The target is a DnaB-like helicase N-terminal domain-containing protein from an uncultured Desulfovibrio species. Its site is mostly helical, mixing hydrophobic and charged side chains, and the binder is a 93-residue minibinder.

Target sequence: MGRKKNKTTNDAVQKIAAEKTSSQHEEDAARGKALENALFNWERRVLGLVLLHPSSLFYLLETISPDDFCFVRHKILYKTMQELYDAGESIDLVTLAERLRSDGNFEKAGGPIYLGELVPCLEDKSKKRKKS

Starting binder: SRLYRRVMRRYQRNLRILMTYEIVEEHKAGELNDEELRMAIREVAEEVKDEELSEEEVEKMAEMLKDPSLPPKEKIKELNEMLKEALGEEDSD

Predicted complex (target, then binder):
Amino acid sequence: MGRKKNKTTNDAVQKIAAEKTSSQHEEDAARGKALENALFNWERRVLGLVLLHPSSLFYLLETISPDDFCFVRHKILYKTMQELYDAGESIDLVTLAERLRSDGNFEKAGGPIYLGELVPCLEDKSKKRKKS
Amino acid sequence: SRLYRRVMRRYQRNLRILMTYEIVEEHKAGELNDEELRMAIREVAEEVKDEELSEEEVEKMAEMLKDPSLPPKEKIKELNEMLKEALGEEDSD
């Protein structure tokens, strides 16, 4: 029943998914969930791409802002990458984790397990989706 | 709904931007031959809007990406603009 708000911070997507009083509302909720999943995956692909190719931030920052991220952990990660880039520091899992710890944001960003998942996710998803 | 369409349009823009960067980085790394490059370009239109690019559009984009005189940053900007035009994206609303 009403547990749709547990993953996304994007109010618009949550509202779409929460409409559920008819079969039309069930279709609307499924569509909203699919969009939520697409946004979640897109955000992870962006973050993974930056970790794989840190120079990508130059173009990305001109076109994609932290406010484009619907999930708080991803927004924090992107902002932290921007800070490292602006400071002229290298961007990798180590520097990212160190900055997140220094700012008190490490757990909000998903902790060490989530950071480790970003690069493999990019490589698996960008080449093939045969992994079931 | 108007809300769904607004969020979807923003997502479509952002997906195009991401895929453009992926293509340029993969091509720069030597991971895409000529046929794979063209396939990757067509995939953007399919994933972003479920559309097909004309053969002329794909060829023009691929030739621009193969130009060794353009730095990667300019290739990304140019490909984004060419795809945005080809897909008829609505920026304002």

Every structure and every change in binding here is computed, not measured. The binder's first helix lies along the target from R31 and L35, past W42, to H53, and its fourth helix reaches the target's F58 and Y59. Each mutant is built on the template, the best design so far.

The first mutant, R10N/Y11W/K73Q/K77E, comes out far behind the template in predicted affinity. In the template, binder R10 pairs with target D68, Y11 rests against target L35, A38, L39 and W42, and K73 touches target F58. The mutant has no reliable pose, so we cannot trace the loss to any one edit.

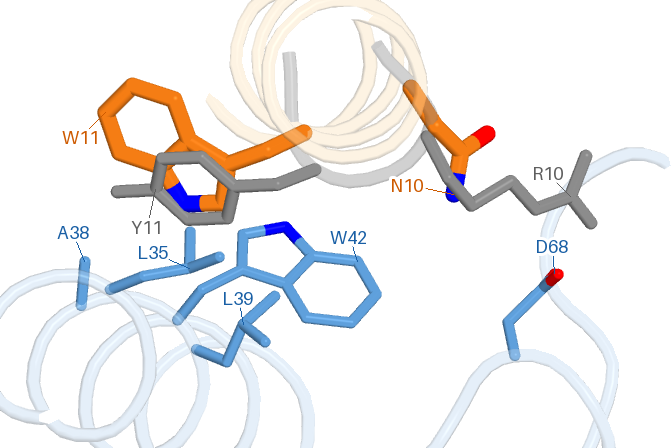
Y11W and R10N near target L35, A38, L39, W42 and D68, with old side chains gray, new ones orange and target residues blue. Dashes in these pictures mark polar contacts in a single prediction; a bond that most other predictions lack is treated as absent in the text.

For predicted binding, L18F/N80W is detrimental. Binder L18 fits against target W42, R45 and V46, whereas the phenylalanine meets L39, E43, V46, I64 and F69 in a shifted pose that pulls binder Y4 and V7 off target L35. Position 80 makes no lasting contact either way, so I suspect the ring is too bulky for the leucine's place.

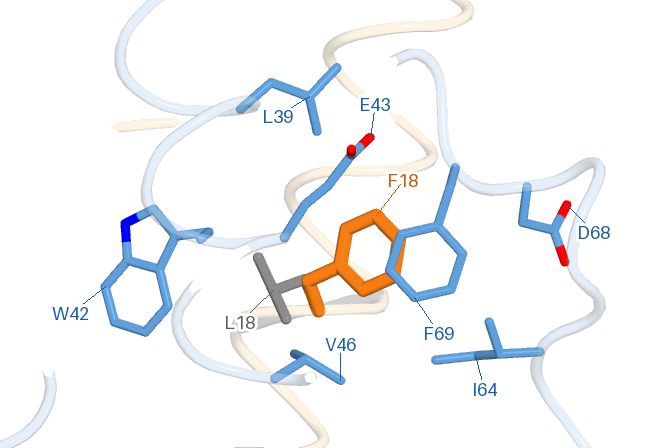
L18F near target W42, V46, I64 and F69, with the old binder overlaid on the new pose.

The Y4L/Y21I mutant is expected to gain affinity. Binder Y21 lay against target L49 alone, while isoleucine also reaches S56, Y59 and L60, and binder E25 picks up a hydrogen bond to target S55. L4 keeps target R31 but gives up L35. A compact, branched side chain at 21 probably seats the helix better, though the edits are not separated. Both go into the template.

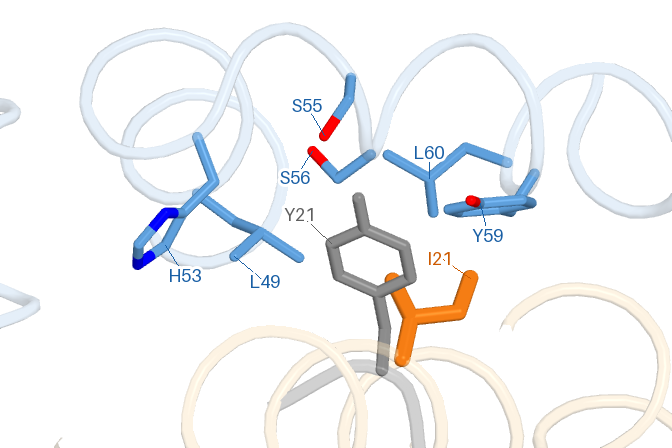
Y21I among target L49, S56, Y59 and L60.

The modelled affinity of V7R/Q12R/E25Q/E89M comes out ahead. Binder Q25 retains the hydrogen bonds that glutamate made to target S55 and S56, and now leans on Y59 as well as H53. R7 lies on target L35 as valine did, and positions 12 and 89 have no stable partner. These modest changes do not single out a cause, and all four edits carry forward.

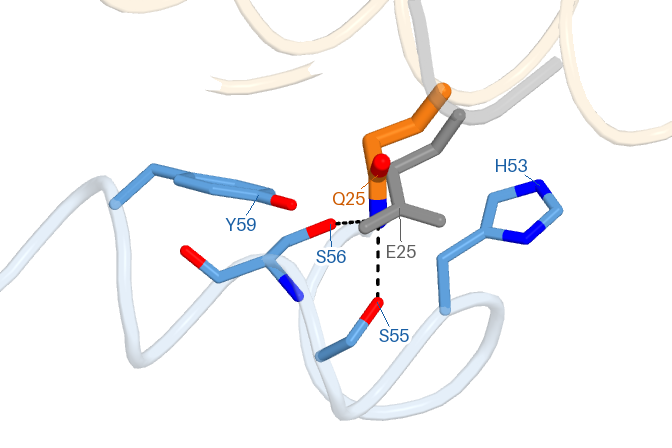
E25Q beside target H53, S55, S56 and Y59.

Y11W/M19Q/E22W/E36Y is neutral in the prediction, so the template stays. The binder shifts: W11 lands on target G32, E36, L39 and C70, while Q19 and W22 take up the target's W42, which Y11 used to touch. Binder Y36 finds target K127. The new packing may offset the lost salt bridge from binder E22 to target R45.

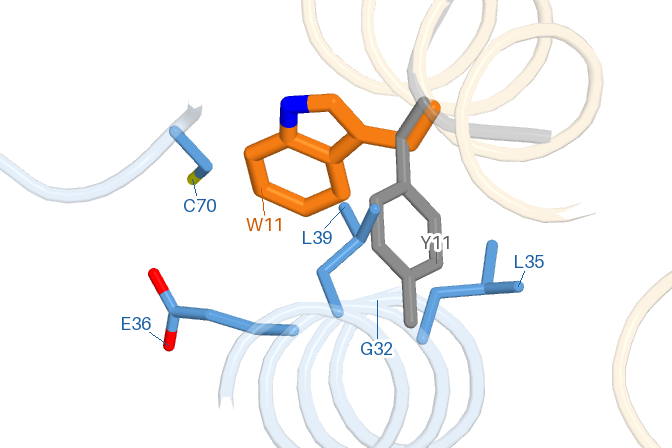
Y11W near target G32, E36, L39 and C70, with the old binder overlaid on the new pose.

N14R/I17E is expected to keep the template's affinity. Arginine preserves the contacts of binder N14 with target W42, turns its hydrogen bond to D68 into a salt bridge, and bonds to the T63 backbone. Binder E17 gives up most of the isoleucine's packing on target T63 and I64. A gain and a loss may be cancelling.

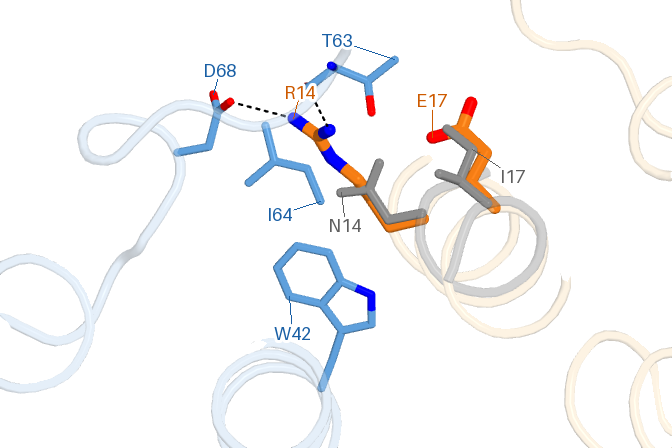
N14R and I17E beside target W42, T63, I64 and D68.

In predicted affinity, N14L/E22I/A40L/E43K falls far behind. Leucine at binder position 14 cannot hydrogen-bond to target D68, and sits on I64 and F69 in a displaced pose. Position 22 lets go of target R45 and L49, and positions 40 and 43 leave R129. Losing the polar anchor at 14 is plausibly part of the cost.

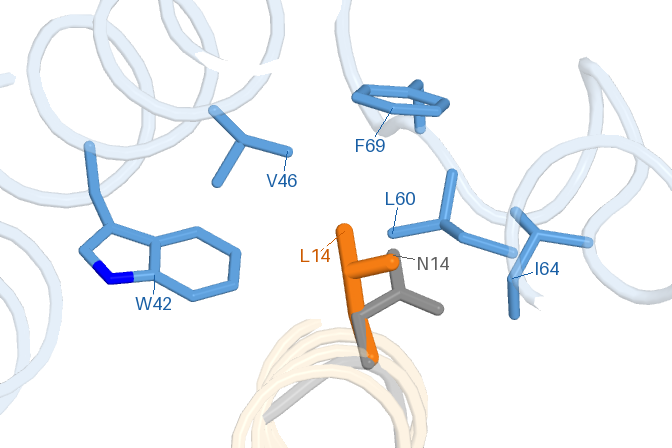
N14L near target W42, I64 and F69, with the old binder overlaid on the new pose.

R7Y/L32I/E43Q/E47R is strongly detrimental to modelled binding. It removes binder acids that face target R129 and R45, and replaces the R7 lying on target L35. Charge repulsion is conceivable, but no dependable pose emerges to test that idea.

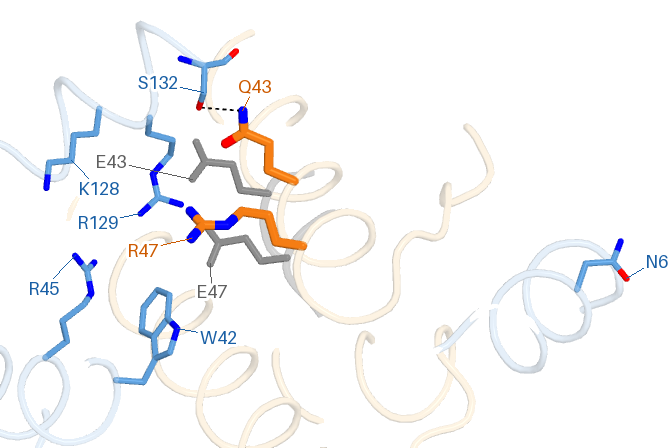
E47R and E43Q near target R45, K128 and R129.

Q25E/L32N should, by the calculation, retain the template's affinity. The restored glutamate still hydrogen-bonds to target S55 and S56, and binder position 32 only grazes target R129 either way. Acid and amide both seem to serve at 25, which argues against crediting E25Q alone for the earlier gain.

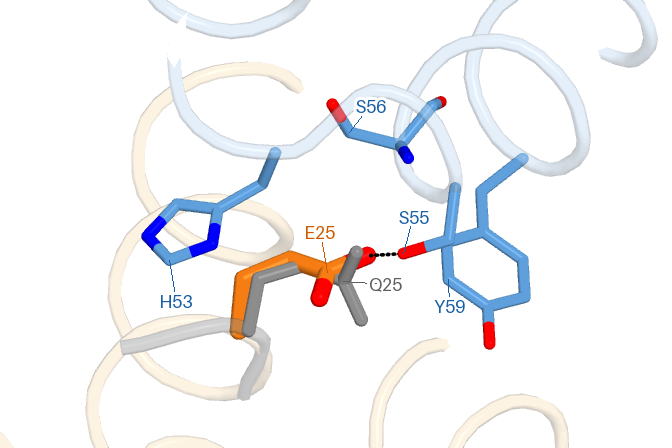
Q25E beside target H53, S55, S56 and Y59.

The computed affinity of I21W/Q25F comes out far behind. Binder W21 leaves target L49, S56 and Y59 for T63 and I64, keeping L60, and F25 cannot hydrogen-bond to the target serines. Further along, the salt bridge from binder R10 to target D68 disappears. The paired rings seem too large to let the helix settle.

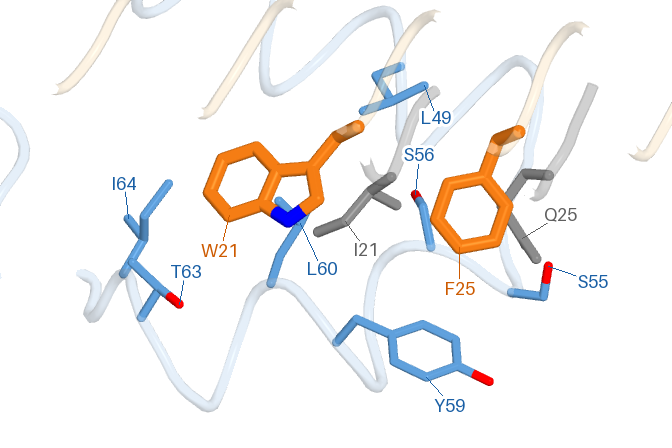
I21W and Q25F near target L49, S55, S56, L60, T63 and I64.

For predicted binding, Y11F/E36D is neutral. Phenylalanine covers target L35, A38, L39 and W42 just as tyrosine does, and binder position 36 stays out of contact. The hydroxyl at 11 appears dispensable.

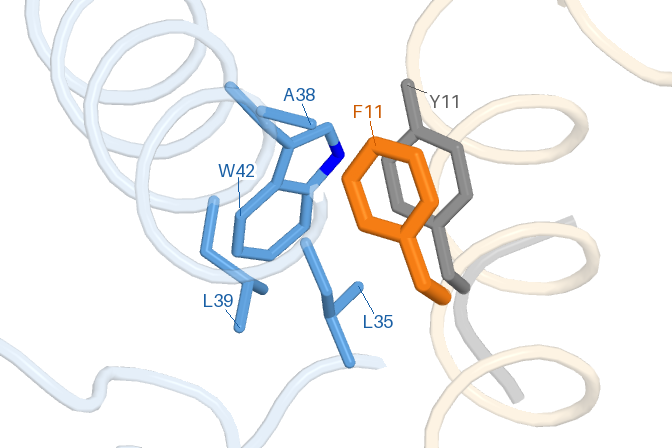
Y11F against target L35, A38, L39 and W42.

Y11K/E36T is predicted to lose a great deal of affinity. Lysine makes no lasting contact with the hydrophobic patch that binder Y11 covered, and the pose moves, detaching binder L4, R7 and R10 from target R31, L35 and D68. Since position 36 has no partner before or after, exchanging a ring for a charge at 11 is the likely cause.

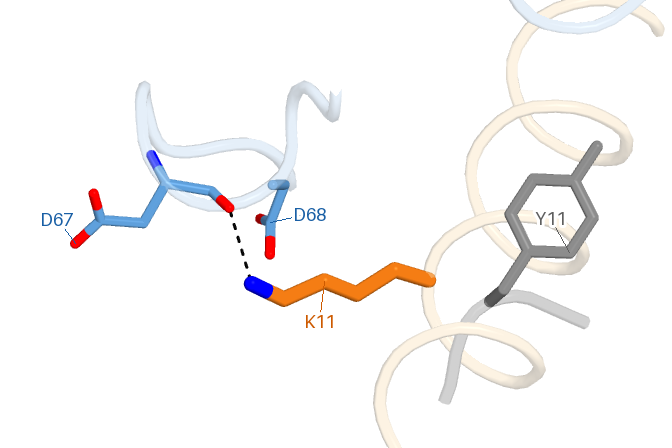
Y11K with target D67 and D68, the old binder overlaid on the new pose.

E36D/E47K comes out even in modelled affinity. Binder position 47 loses its salt bridge to target R45, and 36 still has no partner. That bridge looks expendable, so charge reversal at 47 is unlikely by itself to explain the result for R7Y/L32I/E43Q/E47R.

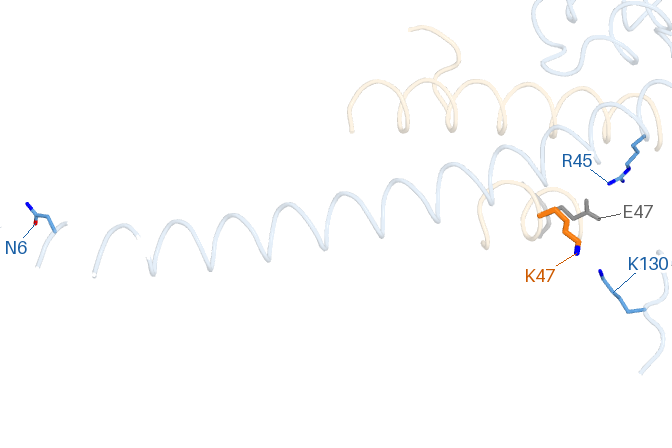
E47K near target R45 and K130.

E22R/E46D is computed to be neutral. Binder R22 puts a positive charge beside target R45, where glutamate formed a salt bridge, but it still rests on L49, which binder L18 now touches too. Position 46 stays clear of the target. Packing may matter more than charge at 22.

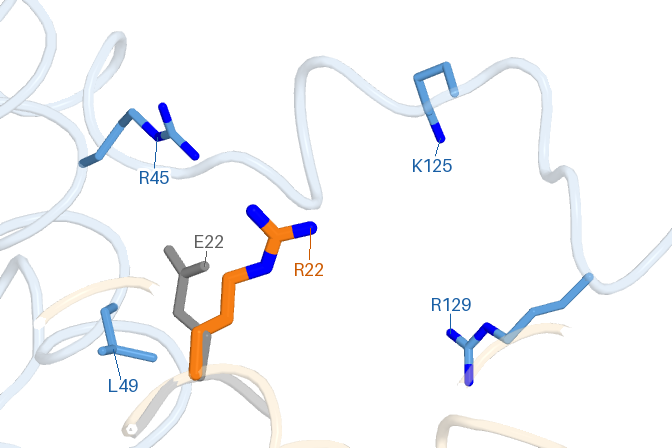
E22R beside target R45 and L49.

E26M/A29M/E47D/P72R is expected to hold the template's affinity. The salt bridges from binder 26 to target R129 and from 47 to R45 go, while M29 and R72 settle on target H53 and Y59, which their predecessors only brushed. These peripheral contacts seem to trade evenly.

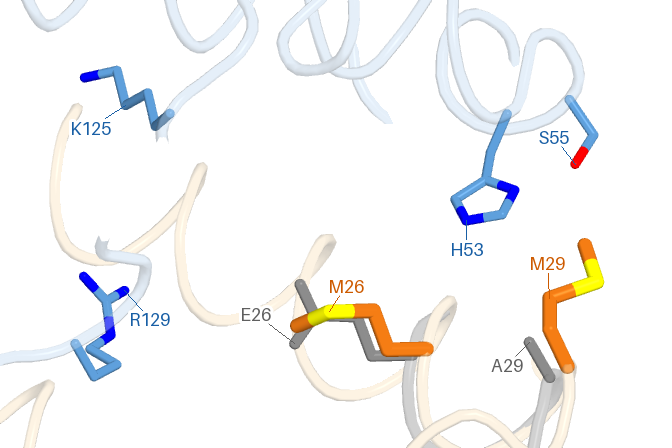
E26M and A29M near target H53, S55, K125 and R129.

The predicted affinity of L4I/L15A/I21L/Q25L drops far behind. Binder A15 hardly reaches target W42, I4 loosens from R31, L25 gives up the serine hydrogen bonds, and L21 keeps L49, Y59 and L60 but not S56. The pose shifts, and binder R10 and N14 both lose target D68. The damage is spread along the helix, and I cannot assign it to one edit.

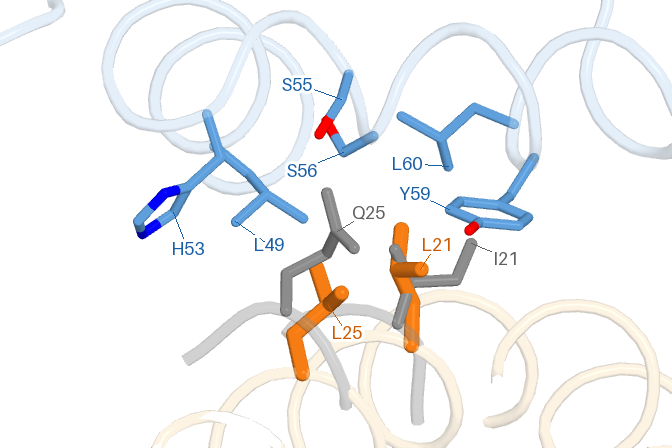
I21L and Q25L near target L49, H53, S55, S56, Y59 and L60.

L15R/E26R/K28H/E46L is highly detrimental in the prediction. Binder R15 only skims target W42, where leucine packed, and binder N14 loses its backbone hydrogen bond to that tryptophan. R26 swaps a salt bridge with target R129 for a like charge near K125, while H28 and L46 have no stable partner. Disturbed packing and repulsion could both contribute.

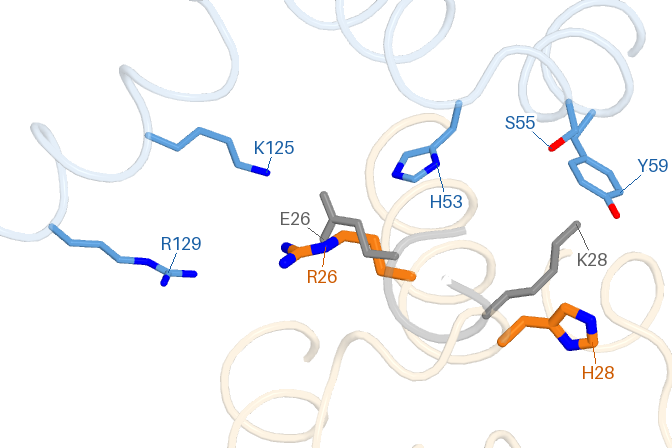
E26R and K28H near target S55, K125 and R129.

The best design overall carries Y4L, V7R, Q12R, Y21I, E25Q and E89M. It is predicted to bind far better than the start, and its interface is modelled with confidence.

Final binder: SRLLRRRMRRYRRNLRILMTIEIVQEHKAGELNDEELRMAIREVAEEVKDEELSEEEVEKMAEMLKDPSLPPKEKIKELNEMLKEALGMEDSD

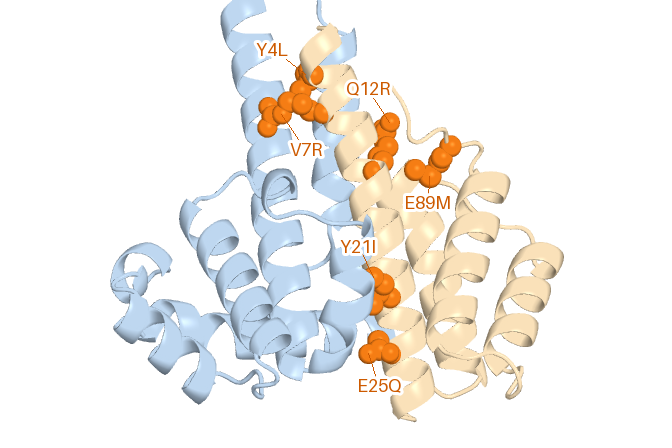
The whole final complex, with the target pale blue, the binder pale orange and side chains that differ from the start as orange spheres.

For this target, the predictions favor an interface carried by the binder's first helix. They favor an aromatic ring at 11, tyrosine or phenylalanine, over target L35, A38, L39 and W42, with leucines at 15 and 18 against W42 and a compact isoleucine at 21 among L49, Y59 and L60. Between these, they favor arginine at 10 and a hydrogen-bond donor at 14 facing target D68, and glutamine or glutamate at 25 for S55 and S56. The outer salt bridges from binder 22, 26 and 47 look negotiable.

The changes to avoid, all inferred from mutants with several edits, are lysine at 11, alanine or arginine at 15, bulky rings at 18 or 21, and purely hydrophobic side chains at 14 or 25.